The target was the HTH-type transcriptional regulator IscR.

Target sequence: MLISTKGRYALRVMIDLAEHQADGFIPLRTIAQRQGISEKYLESIIKLLVKAKLLAGLRGKGGGYRLTMAPEQYTVGSILRLTEDSMAPVSCLEPGAEVCSRSGECRTLALWRGLDKVISDYLNGVTLADLMHTDPEGFDYVI

Starting minibinder: GFSDLVDLLRRMARFDPAFAELARRLDSGREDPERLFNEIFDLTGRNNDHAGPEQKAAFNDLMTAIVDAQERYRAQ

The predicted pose of the binder on its target:
Amino acid sequence: MLISTKGRYALRVMIDLAEHQADGFIPLRTIAQRQGISEKYLESIIKLLVKAKLLAGLRGKGGGYRLTMAPEQYTVGSILRLTEDSMAPVSCLEPGAEVCSRSGECRTLALWRGLDKVISDYLNGVTLADLMHTDPEGFDYVI
Amino acid sequence: GFSDLVDLLRRMARFDPAFAELARRLDSGREDPERLFNEIFDLTGRNNDHAGPEQKAAFNDLMTAIVDAQERYRAQ
Repeated sequence: MLISTKGRYALRVMIDLAEHQADGFIPLRTIAQRQGISEKYLESIIKLLVKAKLLAGLRGKGGGYRLTMAPEQYTVGSILRLTEDSMAPVSCLEPGAEVCSRSGECRTLALWRGLDKVISDYLNGVTLADLMHTDPEGFDYVI
Repeated sequence: GFSDLVDLLRRMARFDPAFAELARRLDSGREDPERLFNEIFDLTGRNNDHAGPEQKAAFNDLMTAIVDAQERYRAQ
């Protein structure tokens, strides 16, 4: 399982907007410049987030994007569900996967379902607020 | 097809040889282009995250080219 570039960049965008929310609507170019991301690619990510109502857009001079809720109201899991096709640890847990031909489950399937649940519970328990300027240790790492 | 993007990916192999393999796969016409675009985005982002300013400019141009290719493909 790998988190996609789209997922990582969506999180970086959401964090950027949370950390600058006092500035109101933030222009696309400003976000792109701060994050070092193609403006065109960033726009494709932001359109997804706006469609899901995680961001609000304002057209025209003085416009841009902002959060629709307080940072504490967003979970990492909710953002990644928009960007990731699957977060399953093994292929047999992916949406549309065939059930194992053995009746019930194989010896390791329960293990992988347990891991899948741990991952899901963790990501659903981390808020956008948790990723902001909280602990200096978080600043030393690229997401 | 995607000749401009394929040529760009071949040039990007100087940064990561995996770009040349993705160029070959895209040029073959045998795979779903949408899946390949996602793979190219992923490789580009992994390279961009650790790149210096000059390399970042090249990877940002690549990201833009992929979006343009996606838009043209979806408009067909």

All structures and binding effects described here were predicted by computation, not measured in a lab.

D42→N/N48→H, both in binder helix 3, was computed to be favorable and became the current lead. N42 kept the aspartate's packing against target S4 and its hydrogen bonds with T5. H48 still bonded to the backbone of target G36, but positions 48 and 49 both lost their hydrogen bonds to target Y9. These contacts did not explain the gain, and neither mutation could be credited alone.

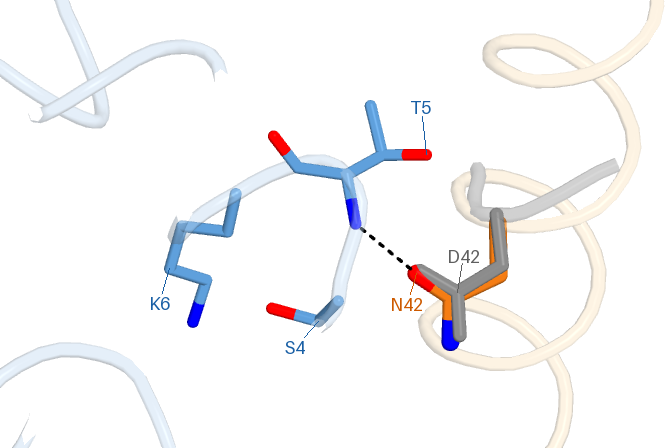
D42→N beside target S4, T5 and K6, with the old side chain gray, the new one orange and target residues blue. The close-ups each come from a single predicted structure, whose polar contacts are dashed; a bond that most other predictions lack is treated as absent in the text.

T64→V/V67→I, in helix 4, was inferior by the score. V64 still lay against target K40 but had no hydroxyl to hydrogen bond with S38, and binder M63 also lost contact with that serine. I67 touched target K40 and Y41 as valine had. The missing hydrogen bond was a plausible cause, though the extra bulk at 67 could have contributed.

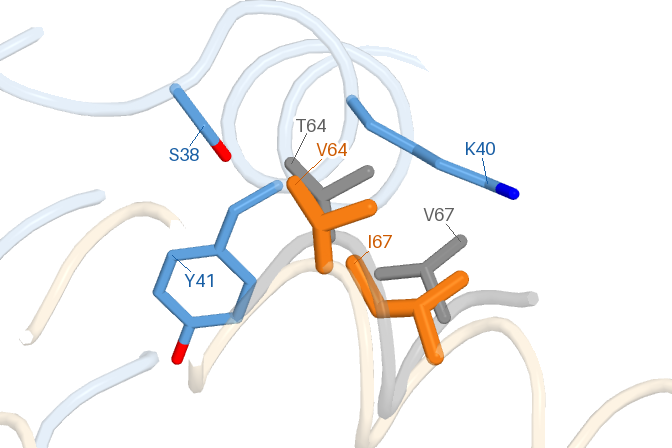
V67→I and T64→V with target S38, K40 and Y41.

E71→S was computed to be strongly unfavorable. This helix 4 glutamate had formed a salt bridge with target K40, whereas the short, neutral serine made no lasting contact. The lysine apparently needed this acidic partner even with binder D68 nearby.

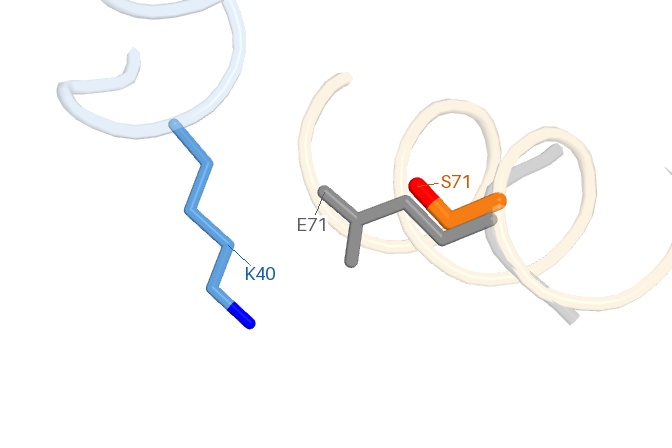
E71→S and target K40.

N42→Y/H48→Y came out far inferior by the score. The variant could not be placed reliably on the target, so its contacts were unknown. Large rings may have fitted poorly where N42 had bonded to target T5 and H48 to the G36 backbone.

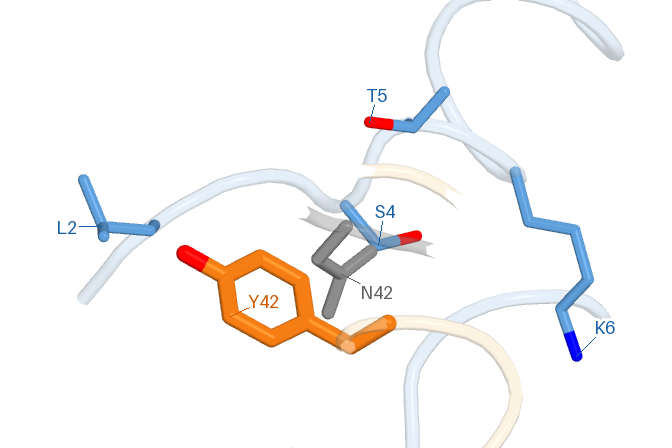
N42→Y near target L2, S4, T5 and K6.

For D49→F/E71→D, the computed effect was very unfavorable, and no dependable binding mode emerged. Phenylalanine removed the helix 3 charge that had paired with target R8 and R12, while aspartate shortened the acid reaching toward K40. Either could have weakened the charge pairing.

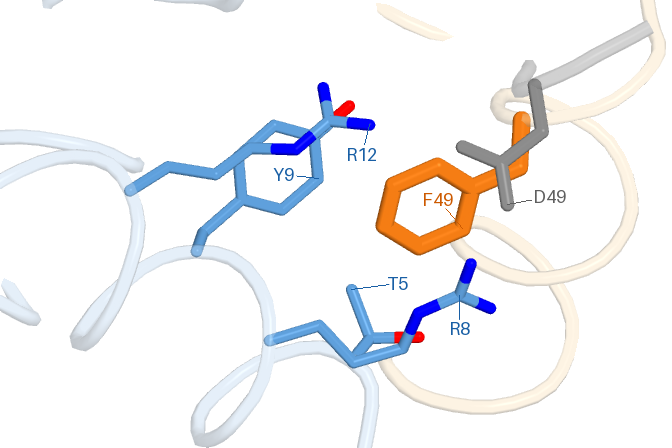
D49→F among target T5, R8, Y9 and R12.

K56→Q was inferior to the current lead by the score. Neither side chain at this helix 4 position touched the target consistently, so the contacts offered no explanation.

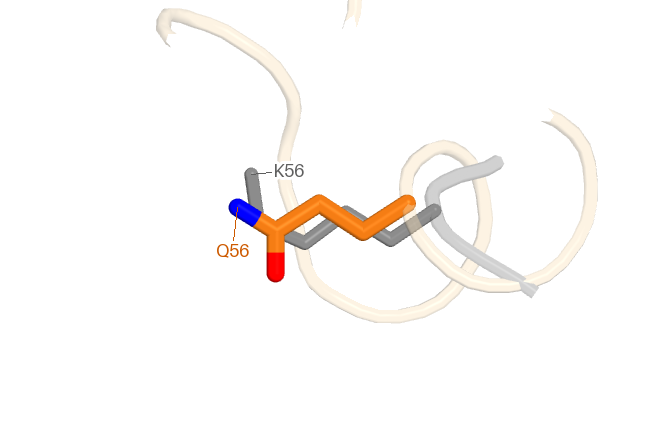
K56→Q, with no target residue near enough to draw.

N42→Q/V67→A was computed to be highly unfavorable, leaving the binder's placement uncertain. Glutamine lengthened the amide that had sat against target S4 and T5, and alanine shrank the side chain resting on K40 and Y41. Both might have disturbed a close fit.

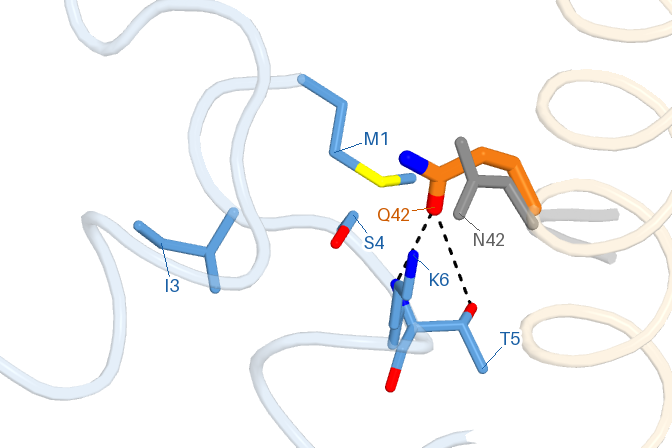
N42→Q alongside target M1, I3, S4, T5 and K6.

N38→E was superior by the score and was carried forward as the current lead. The asparagine in helix 3 had made no persistent contact, but glutamate formed a salt bridge with target K6. Its added length and negative charge likely let the binder use a basic residue that had been out of reach.

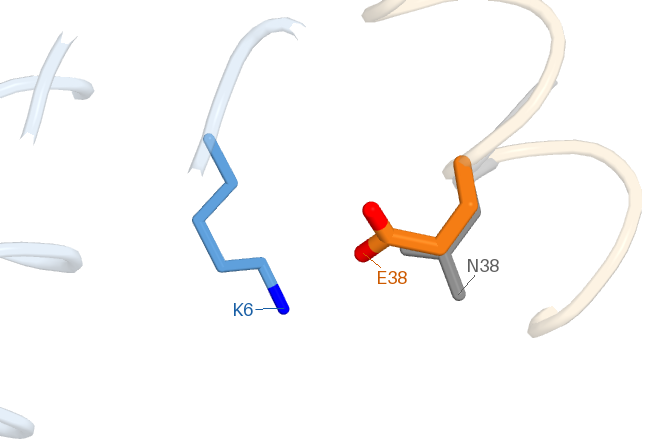
N38→E and target K6.

G45→P/D68→R was computed to be markedly unfavorable and gave no trustworthy complex. G45 had only grazed target T5, R8 and Y9, and a proline there could have distorted helix 3. Arginine at 68 replaced a salt bridge partner of target K40 with a like charge, another possible source of trouble.

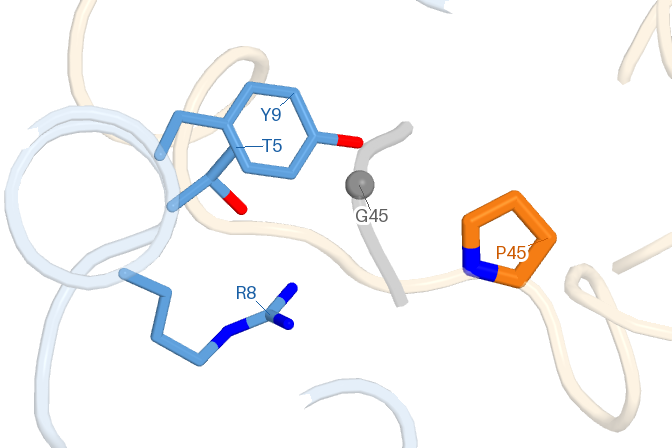
G45→P overlaid on the earlier design's pose, with target T5, R8 and Y9.

F41→L/K56→Q proved superior by the score, and both mutations entered the current lead. Binder L41, in helix 3, kept the phenylalanine's backbone hydrogen bond to target T5 and its packing on target Y41. Q56 still made no regular contact. Since K56→Q alone had been unfavorable in an earlier background, leucine was the likelier contributor, perhaps fitting the tyrosine better, although the contacts showed no difference.

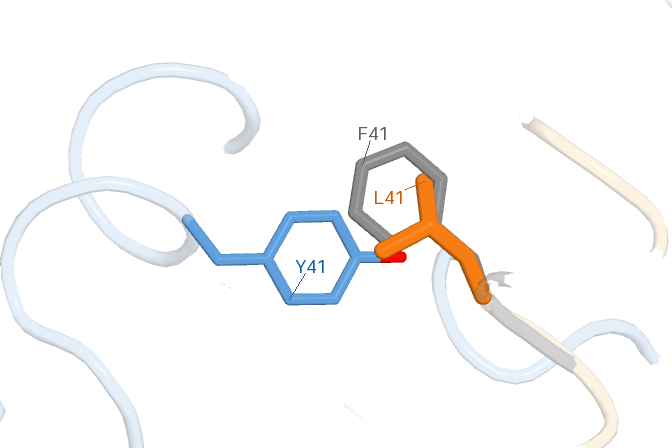
Binder F41→L against target Y41.

By the score, M63→A/E71→W was far inferior, and its position on the target was unresolved. M63 in helix 4 had spanned target Y9, S38 and Y41, a surface alanine would be too small to cover. Tryptophan also removed the E71 salt bridge to target K40, already costly to lose with serine, so the methionine's share was unclear.

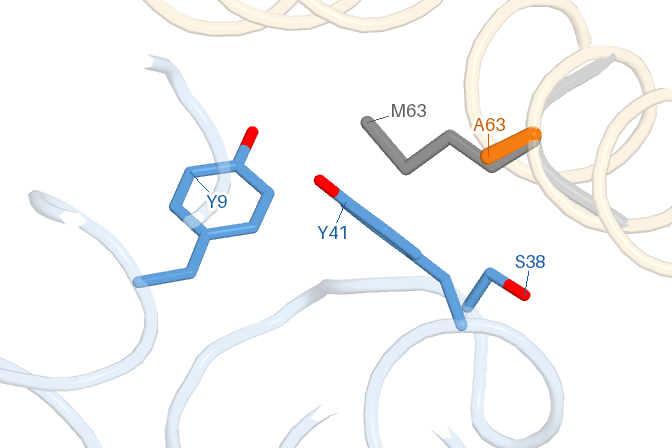
M63→A superimposed on the earlier design's pose, with target Y9, S38 and Y41.

E38→D/N60→K was computed to be very unfavorable. The shorter D38 lost the salt bridge to target K6 and sat near the like charge of target D85. In helix 4, N60 had hydrogen bonded to the backbone of target G36 and S38 and packed against I37 and S38, whereas K60 only rested on G36. Both changes probably hurt, with lysine a poor substitute for a compact amide along that loop.

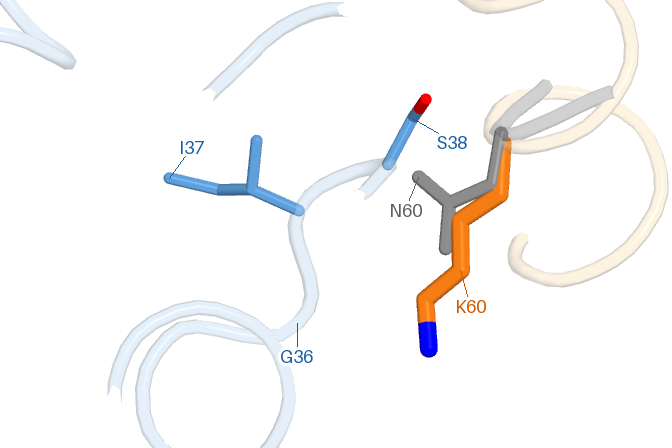
N60→K beside target G36, I37 and S38.

L41→F/T64→D ranked as inferior by the score. The restored phenylalanine made the same contacts as leucine, and D64 retained the hydrogen bond to target S38 and the packing on K40. However, binder E71 lost its salt bridge to K40. The new acid may have drawn the lysine away, or the reversion at 41 may have undone the earlier gain.

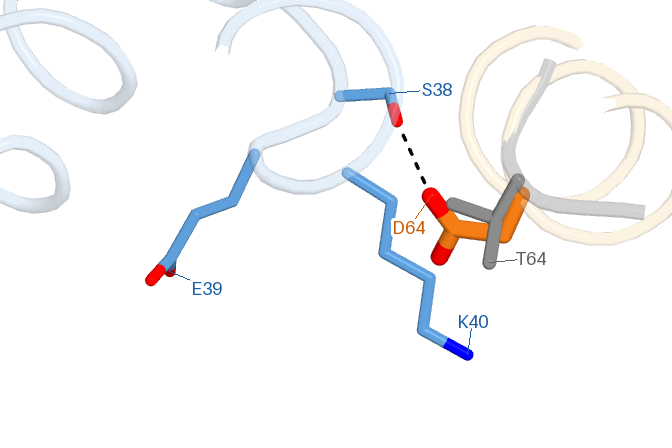
T64→D with target S38, E39 and K40.

V67→A on its own was computed to be strongly unfavorable. Alanine still touched target K40 but no longer reached Y41. Binder E38 also lost its bridge to target K6, and M63 its contact with target S38. This suggested that valine's two methyl groups helped seat the whole binder, and that their loss could account for much of the N42→Q/V67→A result.

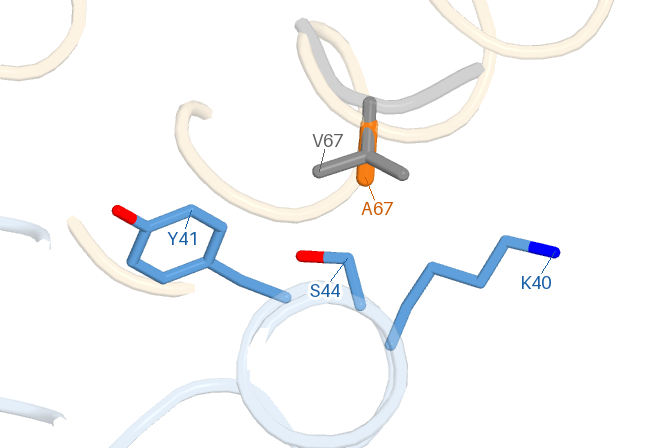
V67→A facing target K40, Y41 and S44.

V67→Y was far inferior by the score. The tyrosine lay against target K40 and S44 instead of K40 and Y41, and the bridge from binder E71 to K40 disappeared. With alanine seemingly too small and tyrosine too large, the site appeared to suit a medium-sized aliphatic side chain.

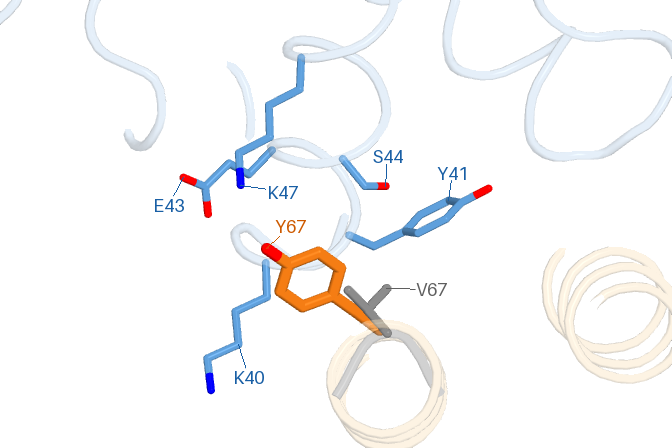
V67→Y near target K40, Y41, E43, S44 and K47.

The computed effect of G45→W/N60→V was severely unfavorable, with no convincing docked arrangement. Tryptophan may have been too bulky where glycine had skimmed target T5, R8 and Y9. Valine, meanwhile, lacked the amide that N60 had offered to the backbone of the target's G36–S38 loop.

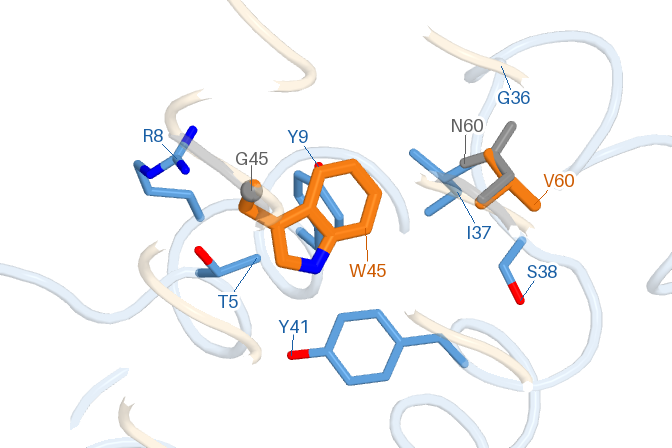
G45→W and N60→V laid onto the earlier design's pose, with target T5, R8, Y9, G36, I37, S38 and Y41.

L41→F/N42→H was much inferior by the score. F41 still packed on target Y41 but lost the backbone hydrogen bond to T5. H42 kept its own backbone bond to T5 while losing both the bond to that residue's backbone and the contact with S4. Binder H48 gained a hydrogen bond to target Y9, evidently too little to compensate. Because F41 had bonded to T5 in other variants, histidine was the likelier disruptor.

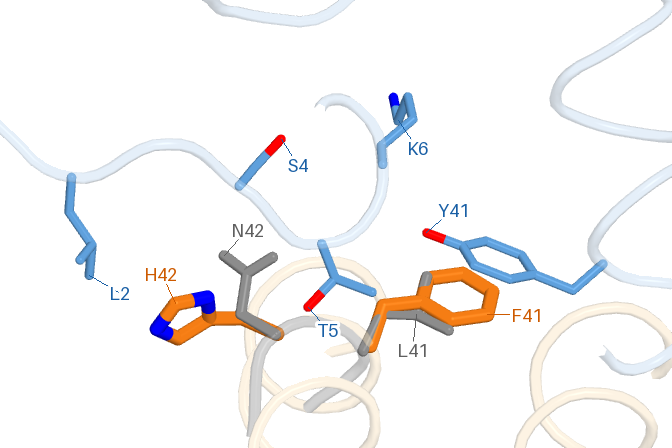
N42→H and L41→F with target L2, S4, T5, K6 and Y41.

R46→D was computed to be roughly neutral, and the current lead stayed unchanged. The helix 3 arginine had only brushed target T5 and R8. Aspartate formed a salt bridge with R8, and binder D49 regained its hydrogen bond to target Y9. Those additions brought no clear benefit, possibly because D49 already supplied R8 with a countercharge.

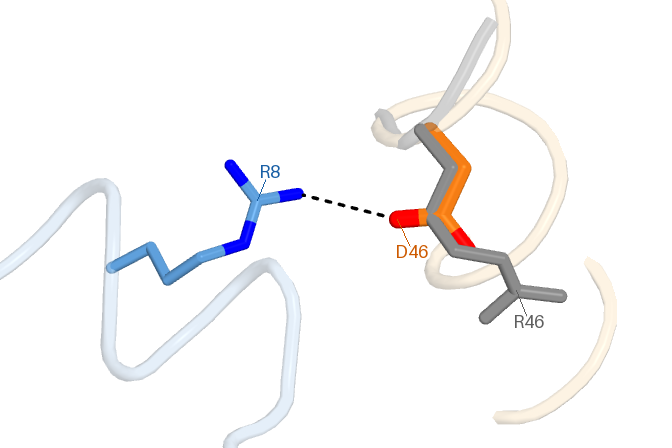
R46→D and target R8.

L41→Y/V67→A was computed to be very unfavorable. The binder's new tyrosine kept leucine's contacts with target T5 and Y41. A67 again lost target Y41, and binder M63 lost target S38. V67→A alone had been similarly damaging, so the result said little about tyrosine at 41 beyond its failure to rescue the variant.

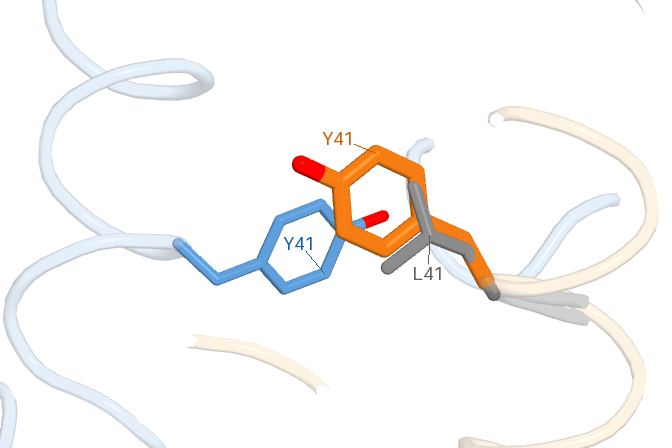
Binder L41→Y next to target Y41.

The best design overall carried N38→E/F41→L/D42→N/N48→H/K56→Q. It was far superior to the starting binder by the score, and its interface was predicted with confidence.

Final sequence: GFSDLVDLLRRMARFDPAFAELARRLDSGREDPERLFEEILNLTGRNHDHAGPEQQAAFNDLMTAIVDAQERYRAQ

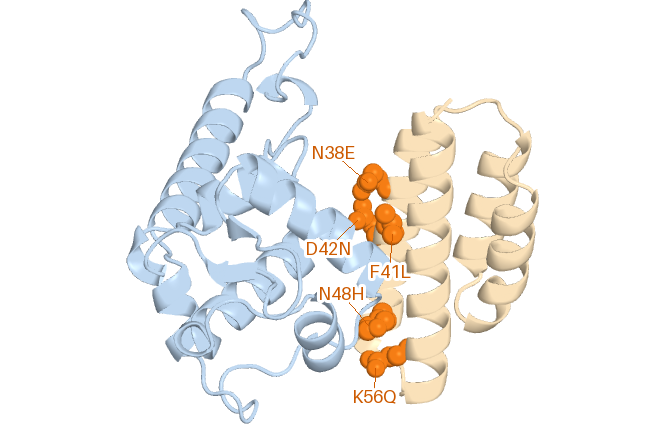
The final complex, with the target pale blue, the binder pale orange and side chains that differ from the start as orange spheres.

The predictions favored a binder that met this target's basic residues with well-placed acids: E38 for target K6, D49 for R8, and D68 and E71 for K40. Single mutations supported glutamate at 38 and 71 most directly, while a second acid for R8 made little difference. Around target Y41, the preferred surface was hydrophobic and moderate in size, made of binder L41, M63 and especially V67.

Polar side chains completed the modelled interface, with N42 at target S4 and T5, H48 and N60 along the G36–S38 backbone, and T64 at S38. The predictions argued against shrinking V67 or making it aromatic, and against removing the charge at 71. With less certainty, since those mutations came in pairs, they also disfavored larger residues at 42, replacing G45 or N60, losing the hydroxyl at 64, shortening the acids, and pointing a positive charge at target K40.